Target, the large ribosomal RNA subunit accumulation protein YceD from Gammaproteobacteria: MSNGPIPLQADPRRFADRALTFTGVWPVSSLSRLVELLVDPDGEVQISLSFSRDEQKLPVVEMTLSAQVNMLCQRCLDKVCLPVSGKYGYAVVRPGSDTSLLPDAYDIIELGDEPLDVQTLVEEELLLCLPIVPRHPEGECKHPEGYVEPELSGEDVKNSNPFSVLAQLRKP

Starting design, a 74-residue minibinder: MRDEEEERRIRELKIIAIIILQLKRYGKLSEKQYRLVQKLFPEMMQELRTAPKKNRRSILRKYLREFMEVLKNN

Folding the sequences together gives this model.
Amino acid sequence: MSNGPIPLQADPRRFADRALTFTGVWPVSSLSRLVELLVDPDGEVQISLSFSRDEQKLPVVEMTLSAQVNMLCQRCLDKVCLPVSGKYGYAVVRPGSDTSLLPDAYDIIELGDEPLDVQTLVEEELLLCLPIVPRHPEGECKHPEGYVEPELSGEDVKNSNPFSVLAQLRKP
Amino acid sequence: MRDEEEERRIRELKIIAIIILQLKRYGKLSEKQYRLVQKLFPEMMQELRTAPKKNRRSILRKYLREFMEVLKNN
């Protein structure tokens, strides 16, 4: 059972004290920076947020994101609808806190007295969820063979020189 | 199971992929944008190499903001 729709801002320490949970759906079009990397603003983001305190009374935020977004296939340059999803656990600490004793399972959010900007957090995690090289599944491209794009794959990661990729993008 | 070095490289490449996707939409980097990206990227790589695991995504989010700002201003 949800305590309401996904808030745009949260007080994670107070929400953790009340063990609040939220589920909801946001339109992709409400996330303007994400839309800049998509071919269109179509789609919805399913969001789950859970606030709690762990055994050491540390405020913890758990978030699950799921969406289908339209991206430009880097093989054929036609639209492709791709699933993106992620599951995240955050520990909320004050700026300057010594985090060396915290479990490695947490990702750190440094937050003072300001509210947590939930919209920004959701958008940034979705941006980081996007596939490195969006492509149609094998055999589904309609573009003629012979069109070739630079490829960023998991196999290239170990040997990639990031500056050579960036140099290809520079205007003459 | 991926090793730590491969996971680090994949995180670094996510930022490059975001830059590439943005530029495919809007064209190539201007010389000013290129110099700024060329400055920021080694700084990000160094922070990610030395950061504890629990700090890595926050560092990625920080540099995501920096890179998006550079690309927007031209």
């Amino acid at each position: 059972m949800s305590n309401g729709p996904i808030p745009l801002q949260a007080d994670p320490r107070r929400f953790a004290d009340r063990a609040l949970t939220f589920t909801g759906v946001w339109p992709v079009s409400s996330l303007s920076r994400l839309v800049e990397l998509l071919v269109d603003p179509d789609g919805e983001v399913q969001i789950s947020l859970s606030f709690s305190r762990d055994e050491q009374k540390l405020p913890v935020v758990e978030m699950t994101l799921s969406a289908q977004v339209n991206m430009l296939c880097q093989r054929c340059l036609d639209k492709v609808c791709l699933p993106v999803s992620g599951k995240y656990g955050y520990a909320v600490v004050r700026p300057g806190s010594d985090t060396s004793l915290l479990p490695d399972a947490y990702d750190i959010i440094e937050l003072g007295d300001e509210p947590l900007d939930v919209q920004t957090l959701v958008e940034e995690e979705l941006l980081l969820c996007l596939p490195i090289v969006p492509r149609h599944p094998e055999g589904e491209c309609k573009h003629p063979e012979g069109y070739v794009e630079p490829e960023l794959s998991g196999e290239d990661v170990k040997n990639s020189n990031p500056f050579s990729v960036l140099a290809q993008l520079r205007k003459p | 199971m991926r090793d730590e070095e491969e996971e680090r490289r994949i995180r670094e490449l996510k930022i490059i992929a975001i830059i590439i996707l943005q530029l495919k939409r809007y064209g190539k980097l201007s010389e000013k944008q290129y110099r700024l990206v060329q400055k920021l990227f080694p700084e990000m790589m160094q922070e990610l190499r030395t950061a504890p695991k629990k700090n890595r995504r926050s560092i990625l989010r920080k540099y995501l903001r920096e890179f998006m700002e550079v690309l927007k201003n031209n």

The site has several parts. The binder's first helix lies against target Glu36, Leu37 and Ile132. Its second helix and the preceding loop meet the target's tail, from Pro162 to Lys171. Its third helix reaches the target's Ile108 strand and the helix bearing Glu124, Glu125 and Leu128. All structures and binding effects here are computed, not measured, and may be mistaken.

Each design edits the baseline, the best binder so far.

Q: What does R9E/I16L/S58A do?

A: Predicted affinity is about the same, so the baseline stays. In the first helix, Leu16 lacks the old isoleucine's contact with target Pro162. Binder positions 9 and 58 only graze the target beforehand, so there is probably little to lose there.

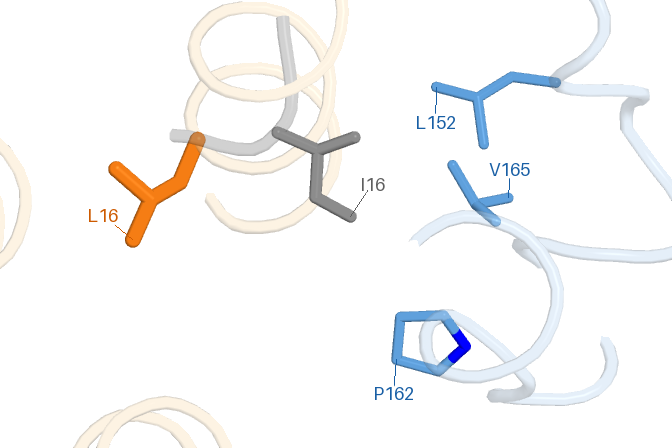
I16L near target Leu152, Pro162 and Val165, with the old side chain gray, the new one orange and the target blue. Throughout, dashed lines are the polar contacts of just the one model drawn; a bond that most other predictions lack is treated as absent in the text.

Q: How does I18K/L60Q/R61K fare?

A: It ranks far lower, with no reliable pose. In the baseline, Ile18 and Leu60 rest on target Leu37 and Leu128, while Arg61 forms a salt bridge with target Glu125. Polar side chains against those leucines are a plausible cost, though no edit is tested alone.

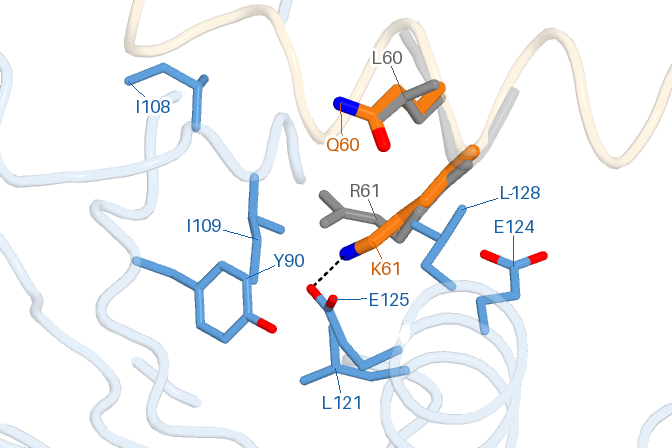
R61K and L60Q beside target Leu121, Glu124, Glu125 and Leu128.

Q: What about Y34F/N55Y/S58M?

A: The modelled interface improves, and this becomes the baseline. In the third helix, two small residues that only brush target Ile108 give way to longer ones. Tyr55 hydrogen-bonds to target Thr99 and packs against it and Ile108, while Met58 reaches target Glu110. That added reach may explain the gain, since Phe34 simply keeps the tyrosine's contacts.

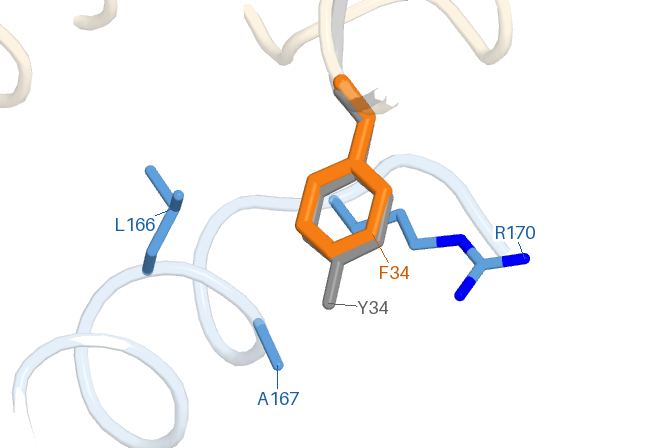
Y34F with target Leu166, Ala167 and Arg170.

Q: What comes of K14R/I16L/Q22F/F41W?

A: Predicted affinity is higher, and all four edits carry forward. Arg14 adds a hydrogen bond to the backbone of target Leu128. Leu16 extends from target Pro162 to Leu152 and Leu166, Phe22 covers target Glu36 as well as Leu37, and Trp41 keeps target Pro162 and Phe163. I16L also appears in an earlier neutral design, so its value may depend on its neighbors.

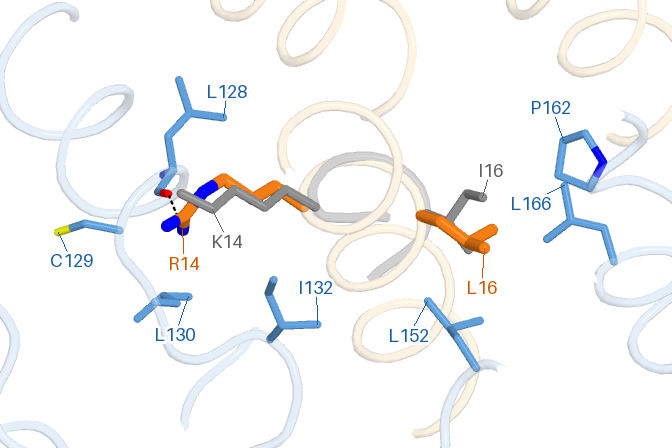
K14R and I16L among target Leu128, Ile132, Leu152, Pro162 and Leu166.

Q: Where does L21S/K54L/M58Y land?

A: It ranks lower and is dropped. Leu54 keeps the backbone pairing with target Ile108 but cannot make lysine's hydrogen bonds to the backbone of target Thr99 and Leu102. Ser21 trades target Pro134 for Leu37. These losses seem to outweigh Tyr58's new hydrogen bond to target Glu110.

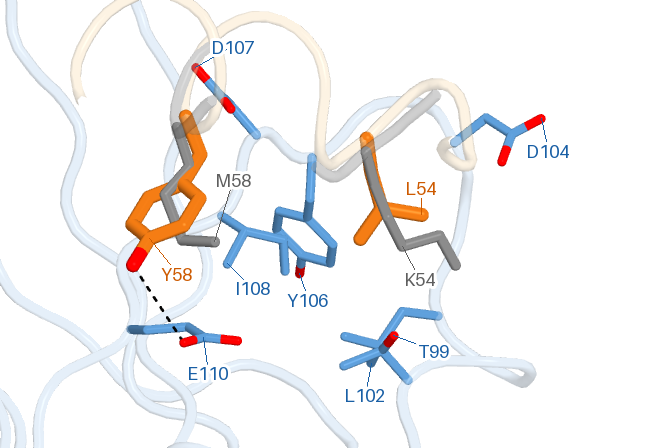
K54L and M58Y near target Thr99, Leu102, Ile108 and Glu110.

Q: What happens with L13N/R25K/F34N?

A: The predicted effect is neutral, leaving the baseline in place. Asn34 gives up the ring's packing on the target's tail. Asn13 swaps packing on target Ile132 for hydrogen bonds to Ser160 and the Val157 backbone, and Lys25 bonds to the backbone of target Glu36 as well as Leu38. Gains and losses may cancel.

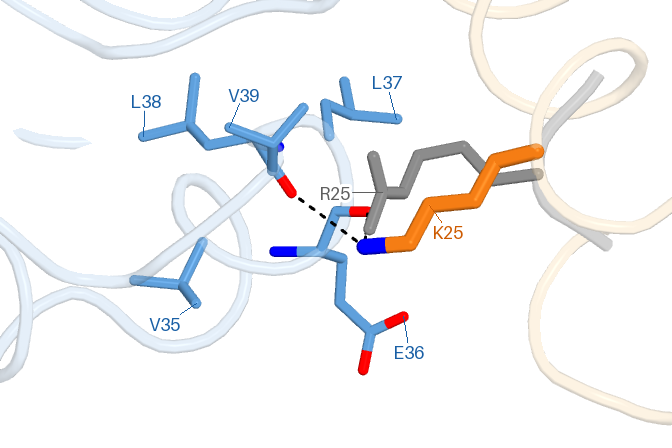
R25K beside target Glu36, Leu37 and Leu38.

Q: And L16P/K28R/R57V?

A: The predicted effect is strongly negative, and no dependable pose emerges. Proline at binder position 16 could disrupt the first helix, and valine cannot reproduce Arg57's salt bridge with target Glu125. Either seems a likelier cause than the conservative edit at Lys28, in the loop along the target's tail.

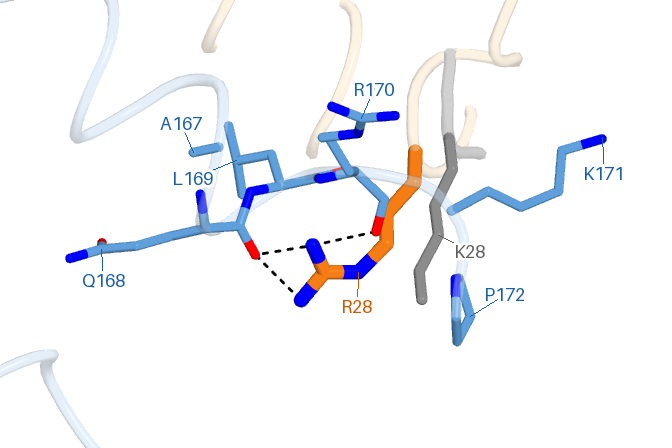
K28R near target Leu169, Arg170 and Lys171.

Q: How does L16F/R25E/Y26F compare?

A: The modelled interface deteriorates. Phe16 meets target Val157 in place of Leu152, Pro162 and Leu166, perhaps because the ring fits less well. Glu25 loses arginine's bond to the backbone of target Leu38 and puts negative charge near target Glu36. Phe26 loses its contact with that glutamate.

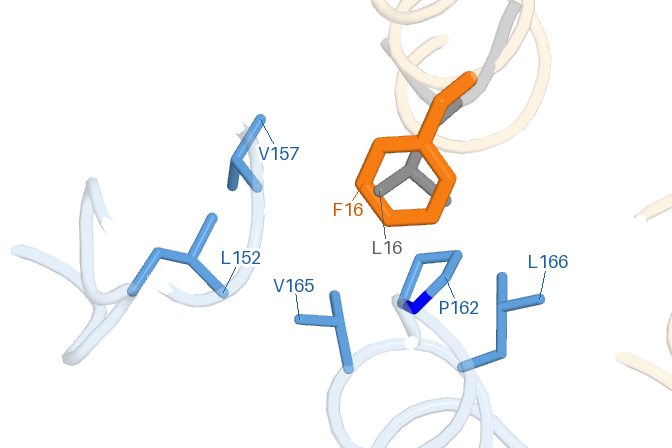
L16F with target Leu152, Val157, Pro162 and Leu166.

Q: What is the effect of F34Y/L60R/R65Q?

A: Predicted affinity is much lower. Arg60 sets a charged side chain against hydrophobic target Leu128. Gln65 loses the salt bridge to target Glu124, though it also removes a like charge near target Arg33. Both edits are likelier suspects than Tyr34, which restores the starting residue and still contacts target Leu166 and Arg170.

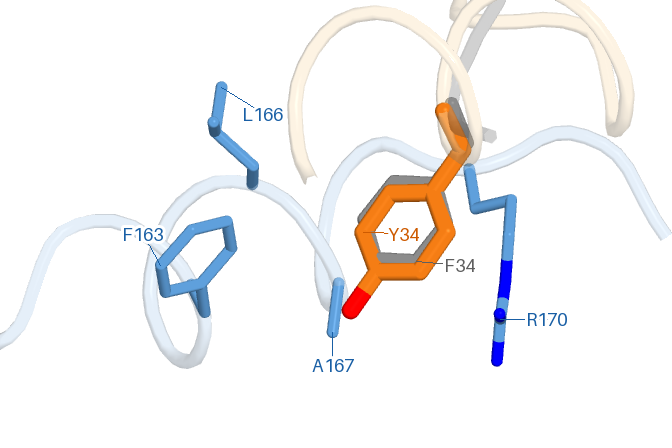
F34Y near target Phe163, Leu166, Ala167 and Arg170.

Q: How does K28D/K54F/R57Y/R61N turn out?

A: It ranks far lower, and its placement is uncertain. The edits remove both arginines that pair with target Glu125, the Lys54 amine that bonds to the target's backbone, and the lysine lying along its tail. Stripping so much positive charge from a binder facing acidic residues is probably costly.

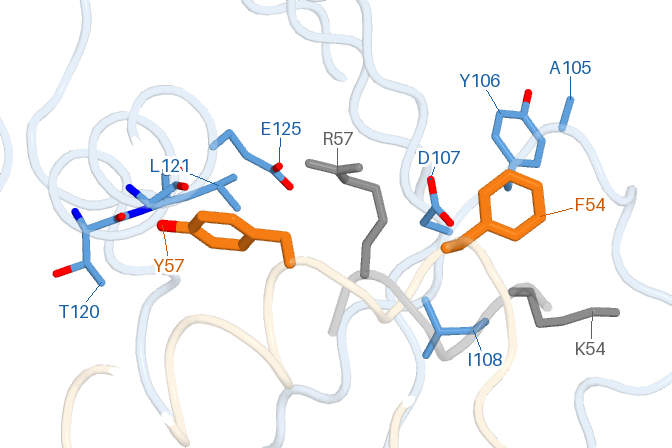
K54F and R57Y, laid onto the baseline's pose, near target Asp107, Ile108 and Glu125.

Q: What does L13F/L21I/E31N/R65Q bring?

A: The predicted effect is negative. Phe13 adds target Leu152 and Val157 to its Ile132 contact, while Ile21 shifts from target Pro134 to Leu37. Two salt bridges vanish, from binder Glu31 to target Arg170 and from binder Arg65 to target Glu124, and the extra packing apparently cannot compensate.

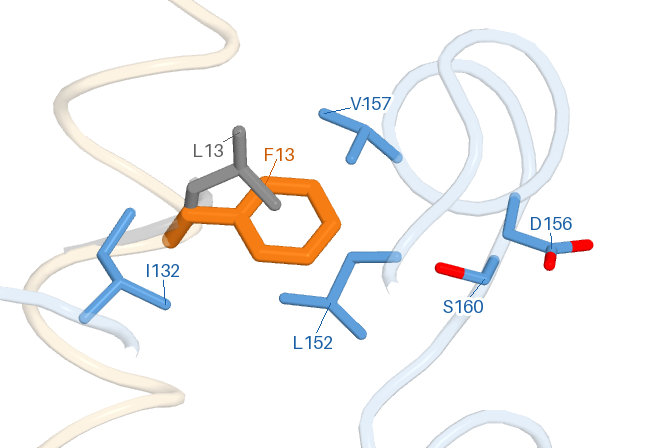
L13F among target Ile132, Leu152 and Val157.

Q: What about R25K/Q38K/W41F?

A: It ranks about level, and the baseline is kept. Lys25 moves the backbone hydrogen bond from target Leu38 to Glu36. Lys38 loosens the contact with target Phe163, but Phe41 retains it and Pro162 and adds Leu166. Either ring seems adequate at binder position 41.

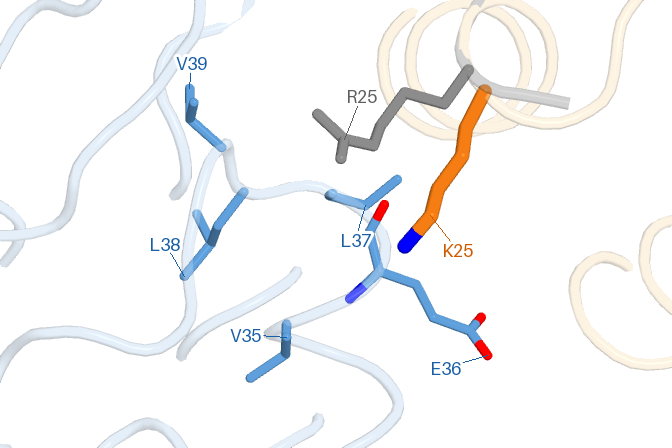
R25K alongside target Glu36, Leu37 and Leu38.

Q: Where does I20V/V37I/L60M land?

A: The modelled interface improves, giving a new baseline. Met60 packs on target Leu128, which the leucine only skims, and a flexible nonpolar chain plausibly suits that surface. Val20 moves from target Leu152 to Val157, while Ile37 leaves target Phe163 and just brushes Leu166. Binder Glu12, Leu16 and Leu29 also gain contacts with the target's tail, so the credit cannot be assigned.

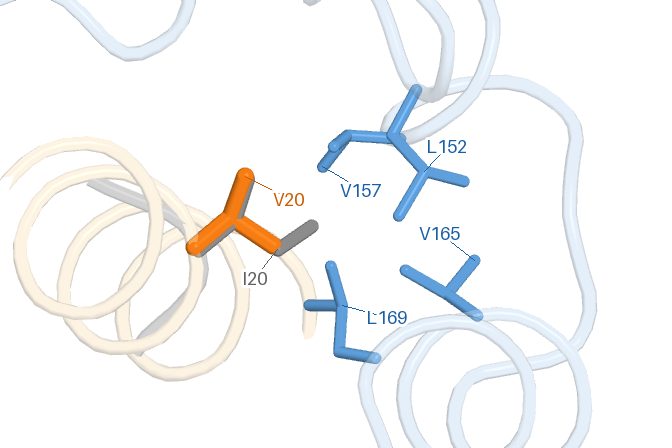
I20V near target Leu152, Val157, Val165 and Leu169.

Q: What happens with R14T/E31L/F34W?

A: Predicted affinity is far lower. Thr14 loses arginine's bonds to the backbone of target Leu128 and Leu130, along with its packing on Ile132. Leu31 cannot form the salt bridge to target Arg170. Trp34 adds target Phe163, but a wider footprint does not rescue the design.

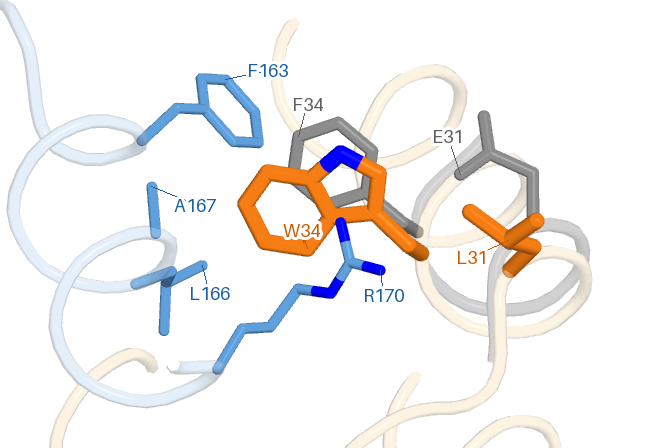
F34W and E31L with target Phe163, Leu166, Ala167 and Arg170.

Q: How does L29F/Q38Y/Y55K fare?

A: The modelled interface deteriorates sharply. Phe29 still touches target Leu166, but the loop's backbone hydrogen bonds to target Leu169 and Lys171 are gone, perhaps displaced by the ring. Lys55 keeps target Ile108 and loses Thr99 and Glu110. Tyr38 meets target Phe163 just as glutamine does.

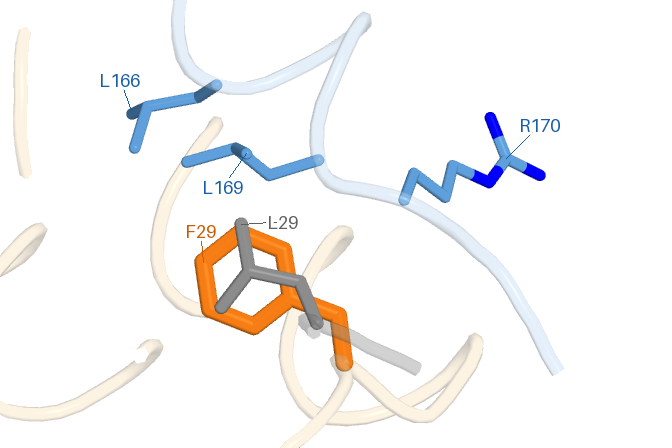
L29F beside target Leu166, Leu169 and Arg170.

Q: And L21T/L29T/L64M?

A: This design ranks lower. Thr29 loses both the leucine's packing and its backbone pairing with the target's tail, which is the likeliest cause. Thr21 settles against target Leu37, and Met64 keeps the leucine's contacts with target Glu124, Leu127 and Leu128.

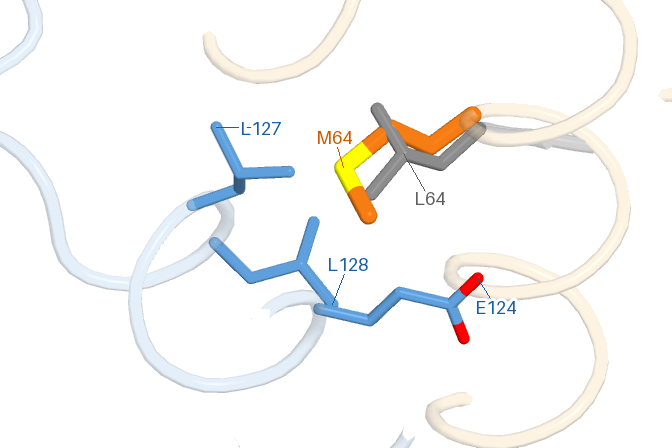
L64M against target Glu124, Leu127 and Leu128.

Q: What comes of R2P/R11L/Y26N?

A: The predicted effect is positive, and the design becomes the baseline. Where Tyr26 leans on target Glu36, the smaller Asn26 hydrogen-bonds to its backbone. That may help, but binder positions 2 and 11 have no lasting target contact before or after, so contacts cannot show what they contribute.

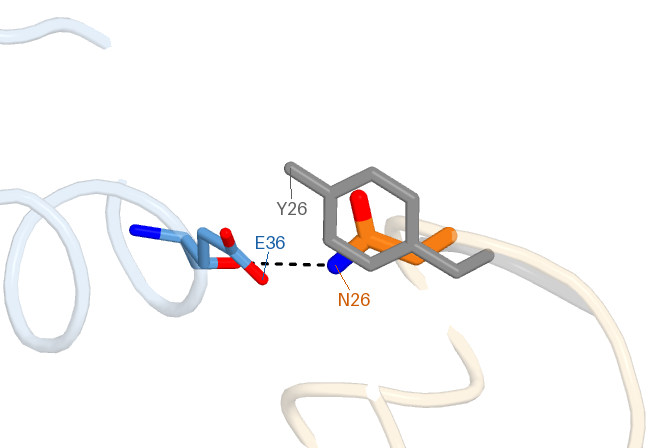
Y26N next to target Glu36.

Q: What does R9W/R14I/K24Q/S30Q do?

A: Predicted affinity is essentially unchanged, and the edits are not kept. Gln24 preserves lysine's bonds to target Gln74 and the Leu152 backbone, and binder position 30 stays marginal. Trp9 and Ile14 both give up hydrogen bonds to the target's backbone. Ile14 does pack on target Leu128 and Ile132, so covering Ile132, which threonine fails to do, may matter more than those bonds.

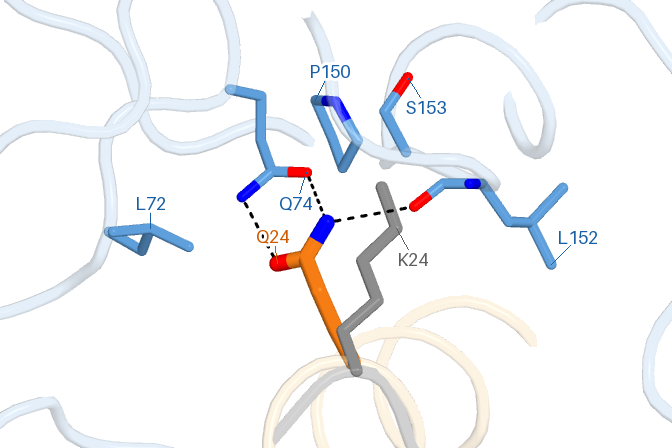
K24Q near target Gln74 and Leu152.

The best design overall combines Y34F/N55Y/S58M, K14R/I16L/Q22F/F41W, I20V/V37I/L60M and R2P/R11L/Y26N. It ranks far higher than the start, and its interface is predicted with confidence.

Final sequence: MPDEEEERRILELRILAIIVLFLKRNGKLSEKQFRLIQKLWPEMMQELRTAPKKYRRMIMRKYLREFMEVLKNN

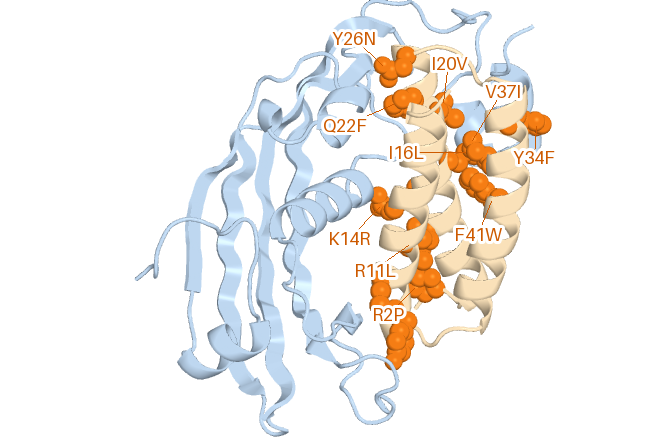
The final complex, with the target pale blue, the binder pale orange and side chains that differ from the start as orange spheres.

So what does this target want? Because the edits come in groups, each preference is an inference. The predictions favor nonpolar binder side chains on the target's hydrophobic patches: Ile18, Leu21 and Phe22 around Leu37, Met60 and Leu64 on Leu128, and Leu16 with an aromatic at position 41 on the tail. Binder Leu29 appears to hold the loop in backbone pairing with that tail, while Tyr55 and Met58 reach the target's Ile108 strand.

They also favor matched charges, with binder Arg57 and Arg61 facing target Glu125, binder Arg65 facing target Glu124, and binder Glu31 facing target Arg170. Binder Lys54, Asn26 and arginine or lysine at 25 supply hydrogen bonds to the target's backbone, and position 14 seems to need a side chain that covers target Ile132.

The predictions argue against polar residues at binder positions 18 and 60, proline or phenylalanine at 16, an acid at 25, replacing Leu21, Leu29 or Lys54, and giving up salt bridges for extra bulk.